# Shaping a minibinder against ferredoxin-thioredoxin reductase

The surface covered by this binder belonged to the catalytic chain of chloroplast ferredoxin-thioredoxin reductase. It consisted of a helix, several neighboring loops and the chain's C-terminal tail, with a mix of nonpolar and charged side chains.

The target sequence: MKALQASTSYSFFSKSSSATLQRRTHRPQCVILSKVEPSDKSVEIMRKFSEQYARKSGTYFCVDKGVTSVVIKGLAEHKDSLGAPLCPCRYYDDKAAEATQGFWNCPCVPMRERKECHCMLFLTPENDFAGKDQTIGLDEIREVTANM

The starting binder, 94 residues long: MSKEELLKEFLRKAKEFEKLVKRKKDKKTVRVVRLFRAFVENGSGGGFKEFNFNFLVRIFEKLPKRYFKDVDDEIKSRFKELRKIFRELEKFNQ

A model of the two together, with the target as the first chain:
């Protein structure tokens, strides 16, 4: 089932270019429904946390704050869905188990021990991708991640 | 193609694209390509199951809109090739 070519009834883009005959549903792939927006409260919590931790750890946000924005939203999504800010950049076989164990909850063990942030949220000044900022506004996050 | 083959192809093409952009002296685009390559390299360091391609696609979709609308067509075309590979990789994360 090529869900992206899904035809008329449930395509969020309703492009009739899908050659399908299919209708009955077999679907789906609920890709649309899997994009869950985090609560505004959680985004603000993770935004403030990120600013505070960057200052405390002597690290900076990425030169491209689009990365910073997407990562902060990803942390907020996990805070809402798992109750913990599990790193969004890694694949996990069992997110609930990882969130309970805590190794990859932001700030994760590699970040706390070695300043290694795989999401490039917290970057040391020597990192080629480190910017000059330790602040990011809520409006900036919303603008960059609109329709994500 | 397998997930491993697609990842290797992405890294090879990203490195080649970085060289192209350096020759054109487009420092902003070089940095973006290096950033995408670094994400893939960091995410693959612990194996394929440690890399969240769905999350990186979200970054890839936003950055092109912000950075590539005013670059030349060769750069745009090569970036579209990289994005296509990421779209294939996304299928492995479901």
């Amino acid at each position: 089932m090529k869900a992206l070519q899904a035809s008329t009834s449930y395509s969020f883009f309703s492009k009739s270019s899908s050659a399908t005959l299919q209708r009955r549903t077999h679907r789906p792939q609920c890709v649309i429904l899997s994009k869950v927006e985090p609560s505004d409260k959680s985004v603000e919590i993770m935004r403030k946390f990120s600013e505070q931790y960057a200052r405390k750890s002597g690290t900076y946000f990425c030169v491209d704050k689009g990365v910073t924005s997407v990562v902060i939203k990803g942390l907020a999504e996990h805070k809402d869905s798992l109750g913990a800010p599990l790193c969004p950049c890694r694949y996990y076989d069992d997110k609930a188990a990882e969130a309970t164990q805590g190794f990859w909850n932001c700030p994760c063990v590699p970040m706390r021990e070695r300043k290694e942030c795989h999401c490039m949220l917290f970057l040391t000044p020597e990192n080629d991708f480190a910017g000059k900022d330790q602040t990011i506004g809520l409006d900036e996050i919303r603008e960059v991640t609109a329709n994500m | 193609m397998s997930k491993e083959e697609l990842l290797k192809e992405f890294l090879r093409k990203a490195k080649e694209f970085e060289k192209l952009v350096k020759r054109k002296k487009d420092k902003k685009t070089v940095r973006v390509v290096r950033l995408f390559r670094a994400f893939v390299e960091n995410g693959s360091g612990g194996g394929f199951k440690e890399f969240n391609f769905n999350f990186l696609v979200r970054i890839f979709e936003k950055l092109p809109k912000r950075y590539f609308k005013d670059v030349d067509d060769e750069i745009k075309s090569r970036f579209k090739e990289l994005r296509k590979i990421f779209r294939e990789l996304e299928k492995f994360n479901q």

All structures and rankings here came from computation, and no affinity was measured. Each trial changed the best design so far, called the template. The first template had no reliably predicted binding position.

## The binder's helices and central loop

Trial 1 changed L to D at position 35, in the binder's second helix, and ranked worse. Neither version docked convincingly, so contacts could not explain the drop, though aspartate generally suits helices less well than leucine.

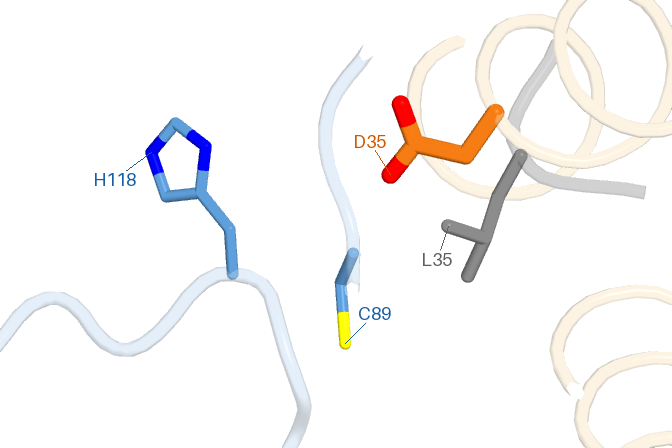
L to D at position 35 near target C89 and H118, with the old binder laid onto the new pose, the old side chain gray, the new one orange and target residues blue. Only one of the repeated predictions is pictured each time, with dashes for its possible hydrogen bonds; the text goes by what most predictions agree on, which may be fewer bonds.

Trial 2 changed Y to R at position 67, in the third helix, and N to Q at position 93, in the fourth. The model judged this design more likely to bind, and it became the template. A credible complex emerged, with binder R67 forming a salt bridge to target D64 and binder Q93 resting against target Y91. Either change could have been responsible.

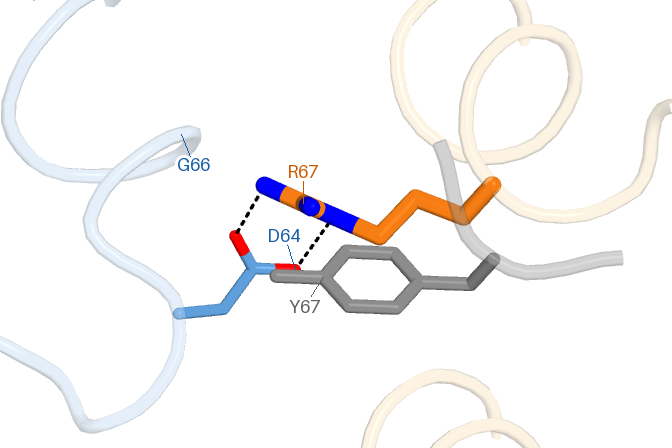
Y to R at position 67, with target D64 and G66.

Trial 3 changed F to I at position 39, in the second helix, and F to L at position 55, in the third, and the pair ranked worse. Binder F39 had lain against target V67, C119 and M120, while F55 had covered V70, V71, G74, P88 and C89. Afterward the model could not place the binder reliably. Smaller aliphatic side chains may have filled these nonpolar patches less well than rings.

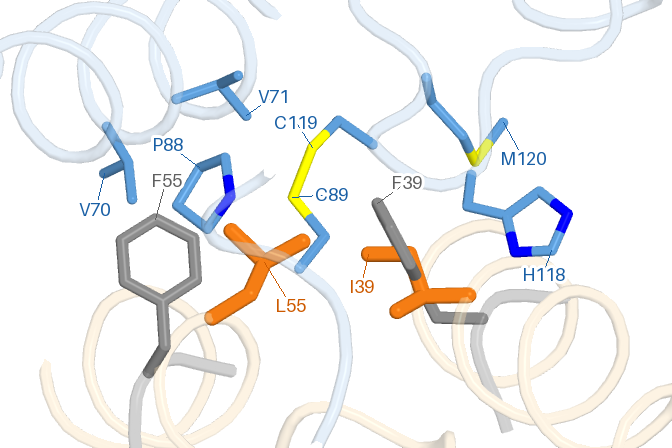
F to L at position 55 and F to I at position 39, with target V70, V71, P88, C89, H118, C119 and M120.

Trial 4 changed F to S at position 48, in the central loop, F to H at position 55 and R to E at position 67. The result was expected to be a far weaker binder, and it had no dependable pose. Binder F48 had made no consistent contact, but histidine brought polarity to F55's nonpolar patch, and glutamate put a like charge where R67 had paired with target D64. Both were plausible causes.

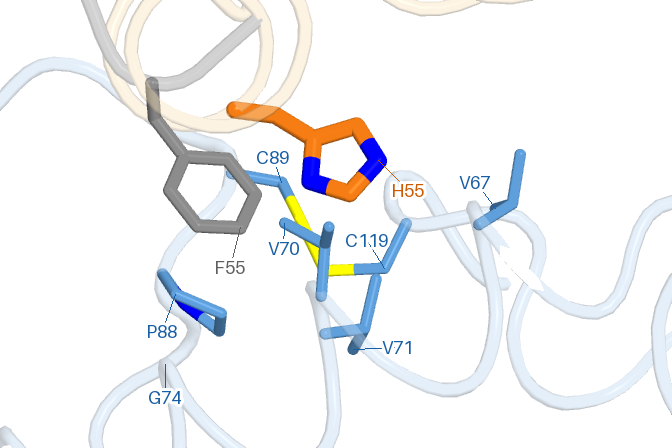
F to H at position 55, with target V67, V70, V71, G74, P88, C89 and C119.

## Around target F129 and the tail

Trial 5 changed L to I at position 35 and A to R at position 38, both in the second helix, and E to D at loop position 50. The ranking barely moved, so the template stayed. Binder I35 kept leucine's contacts with target V67, M120 and F129, trading C62 for D64. R38 reached target M120 as well as the F129 that alanine had touched. D50 kept the backbone hydrogen bond to target Y91 and added a salt bridge to R90. Together, these extra contacts brought no clear benefit.

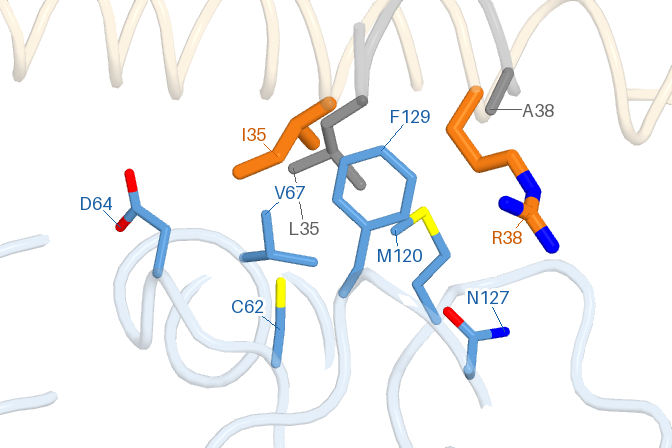
L to I at position 35 and A to R at position 38, with target C62, D64, V67, M120, N127 and F129.

Trial 6 changed K to R at position 65, in the third helix, and ranked about the same. The lysine had no lasting partner, and the arginine only grazed target N147, while binder R66 lost contact with target V144. The change was not kept.

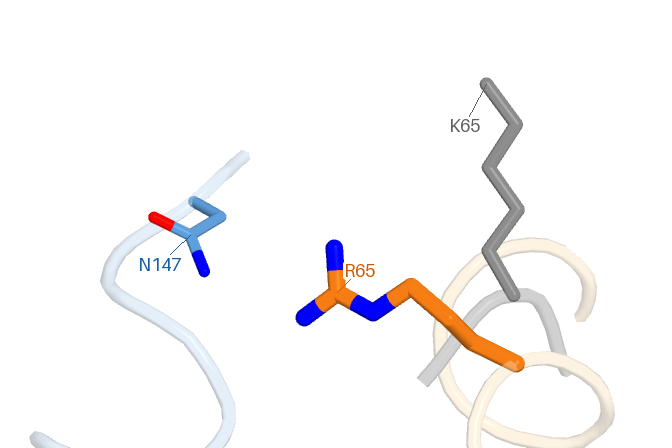
K to R at position 65, with target N147.

Trial 7 combined L to I at position 35, F to Y at loop position 51 and K to R at position 65. It ranked better, and all three were carried forward. Binder I35 retained target C62, M120 and F129 but lost V67, which binder L63 picked up. Y51 settled against target C89, where phenylalanine had only brushed C89, R90 and Y91. R65 again skimmed target N147, and binder N52 lost a hydrogen bond to the backbone of target P88. Tyrosine was the only previously untried change, but its own effect was not isolated.

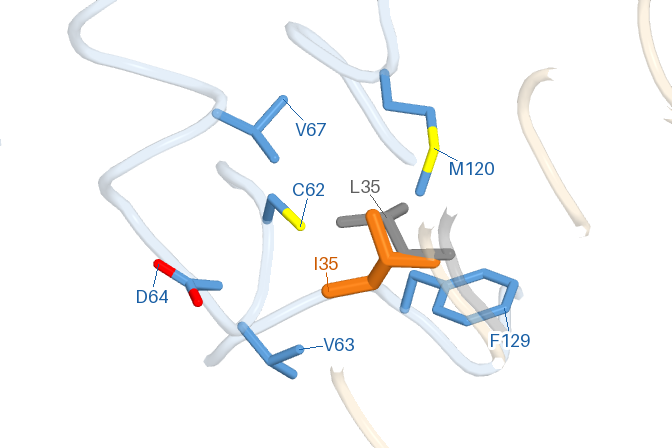
L to I at position 35, with target C62, V63, D64, V67, M120 and F129.

## The first helix and the sides of the interface

Trial 8 changed V to A at position 21, in the first helix. By the model, this design was far more likely to bind, and it became the template. Neither side chain made steady contact with the target. Elsewhere, binder N52 gained contact with target C89 and binder L63 lost V67, which hardly explained so large a gain. Alanine favors helices more than valine does, so the benefit may have arisen within the binder's fold.

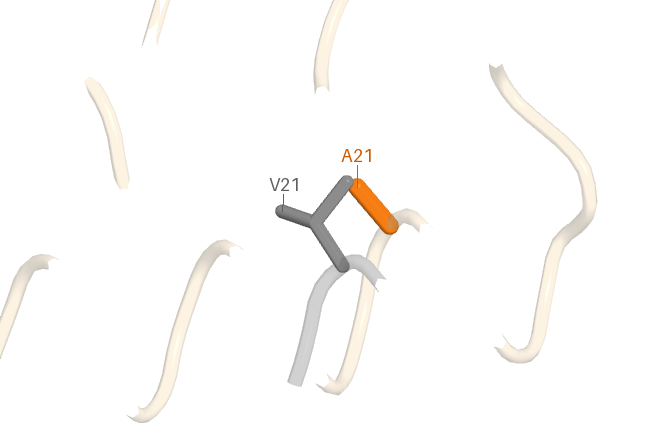
V to A at position 21, with no target residue close enough to be drawn.

Trial 9 changed A to R at position 38 and P to V at position 64, in the third helix. The predicted binding strengthened, and both were kept. Binder R38 lay against target M120 and F129, as alanine had, and position 64 stayed off the target. Binder I59 gained target V67, N52 lost its packing against C89, and R58 no longer sat near the like charge of target K73. Replacing proline may have eased the helix, though the two changes could not be separated.

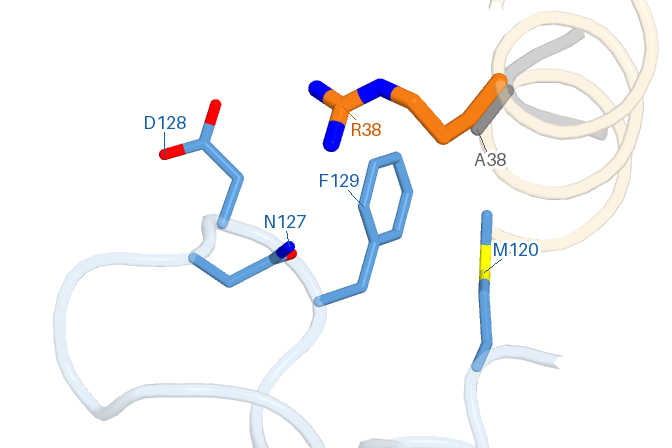
A to R at position 38, with target M120, N127, D128 and F129.

## Along target C89 to Y91 and the adjoining patches

Trial 10 changed F to I at position 39 and N to R at loop position 52, and ranked far worse. Binder I39 kept target M120 but lost C119. R52 preserved asparagine's backbone hydrogen bond to target C89 and its packing on R90 and Y91. It added a hydrogen bond to the P88 backbone but approached the positive K95. Binder Y51 also lost target C89 and H118, while R66 gained a salt bridge to D64. Poorer packing and charge repulsion could both have contributed.

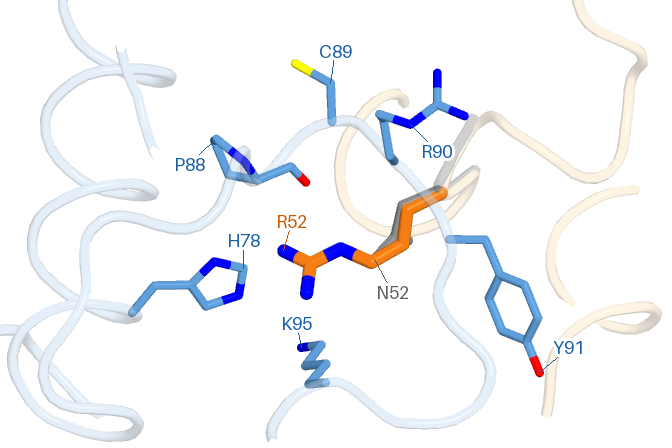
N to R at position 52, with target H78, P88, C89, R90, Y91 and K95.

Trial 11 changed R to N at position 34, in the second helix, E to D at position 50 and R to V at position 58, in the third helix. A weaker binder was predicted. Binder N34 still touched target F129 but lacked arginine's salt bridge to D128. V58 gave up the bridge to target E77 and scarcely reached V70. D50 kept its contacts and again bridged to target R90, and N52 regained packing on C89, but these gains apparently did not offset the losses.

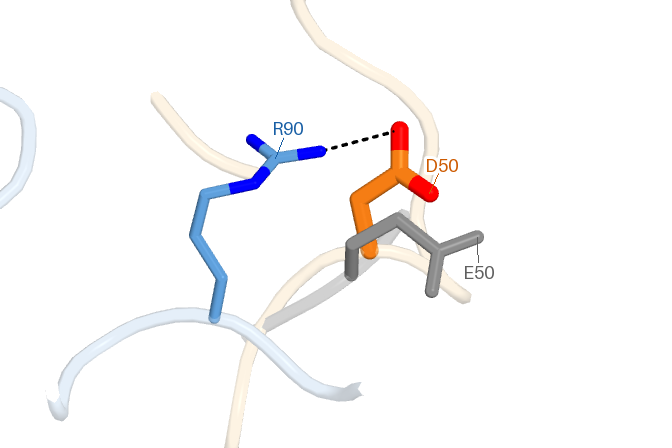
E to D at position 50, with target R90 and the old binder laid onto the new pose.

Trial 12 changed R to I at position 38 and R to V at position 58, leaving a design far less likely to bind, by the model. Binder I38 held target F129 but lost M120. V58 again forfeited target E77, this time touching L33 and M148, and binder R66 bridged to target D64. Short, branched side chains may have lacked the reach and charge these sites favored.

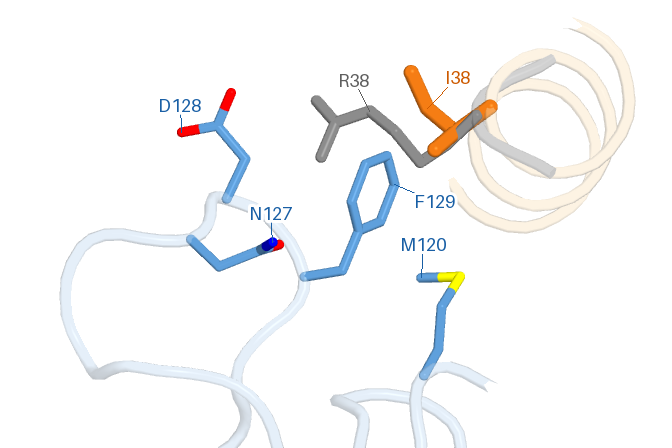
R to I at position 38, with target M120, N127, D128 and F129.

Trial 13 changed N to F at position 52 and L to R at position 63, in the third helix. The ranking fell sharply, and no reliable complex remained. Binder N52 had run along target C89, R90 and Y91, and L63 had rested on D64, G66 and V67. A bulky ring may have crowded the loop, or arginine may have disrupted packing despite the nearby acid.

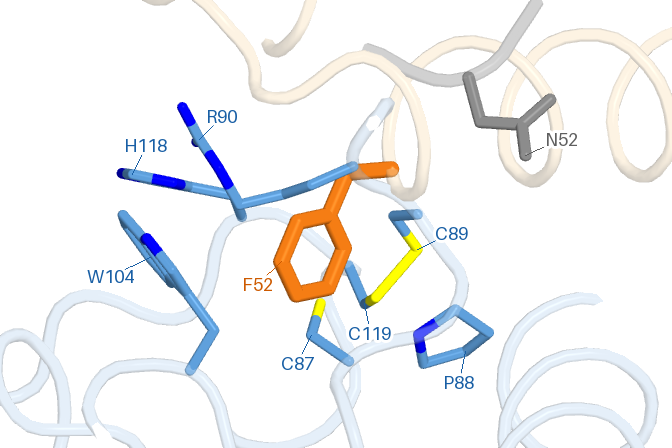
N to F at position 52, with the variant laid onto the earlier design's pose near target C87, P88, C89, R90, W104, H118 and C119.

## The rim near target H118 and V144

Trial 14 changed N to K at position 42, in the second helix, with little effect on the ranking. Asparagine had no regular partner, and lysine just brushed target H118. Binder R66 gained a salt bridge to target D64, but the template stayed.

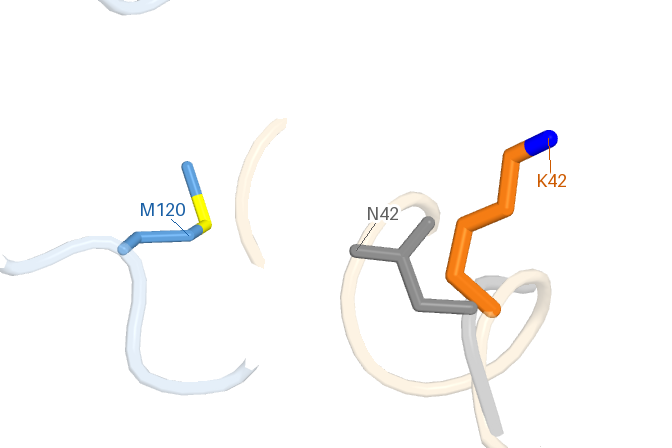
N to K at position 42, with target M120.

Trial 15 changed K to A at position 62, in the third helix. It ranked better and was kept. The lysine had touched target V70 and V144 and hydrogen-bonded to the V144 backbone, whereas alanine met M148. Binder R65 now hydrogen-bonded to the backbones of target V144 and A146, although R58 again approached target K73. The smaller side chain may have made room for the tail to settle against R65.

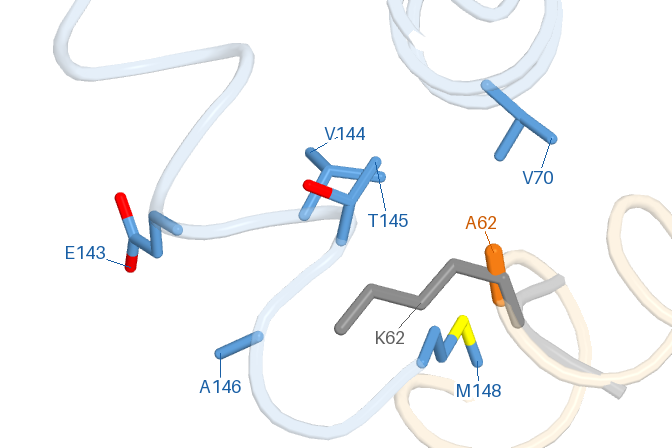
K to A at position 62, with target V70, E143, V144, T145, A146 and M148.

## What the target favors

The design from trial 15 was the overall best, ranking far better than the start, with a confidently predicted interface.

Its sequence: MSKEELLKEFLRKAKEFEKLAKRKKDKKTVRVVRIFRRFVENGSGGGFKEYNFNFLVRIFEALVRRRFKDVDDEIKSRFKELRKIFRELEKFQQ

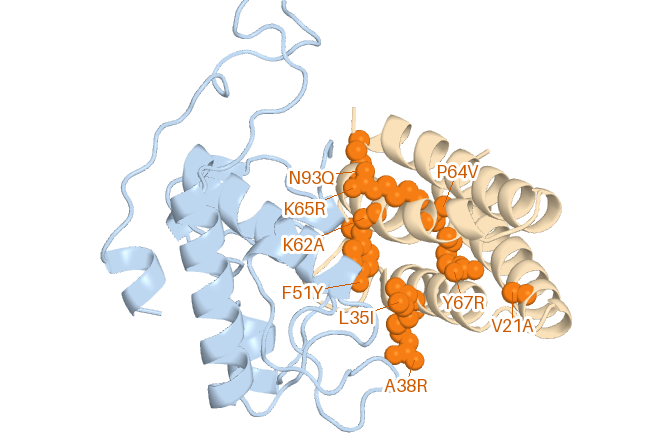
The whole final complex, with the target pale blue, the binder pale orange and side chains that differ from the start as orange spheres.

The predictions favored an aromatic center. Binder F55 covered target V70, V71, G74, P88 and C89, and F39 met C119 and M120. F48 and Y51 both lay against target C89 and H118. Binder I35, I59 and L63 added aliphatic packing around target V67, while E50 and N52 held target Y91 and C89 through backbone hydrogen bonds.

At the edges, the model favored long, positive side chains: binder R38 by target D128 and F129, R58 by E77, and R65 along the tail's backbone, beside a small residue at position 62. Away from the target, it strongly preferred alanine to valine at binder position 21.

The predictions argued against aspartate at binder position 35. More tentatively, since these changes came in groups, they disfavored replacing the rings at 39 and 55, putting bulk at 52 or charge at 63, reversing the charge at 67, and shortening the arginines at 34, 38 and 58.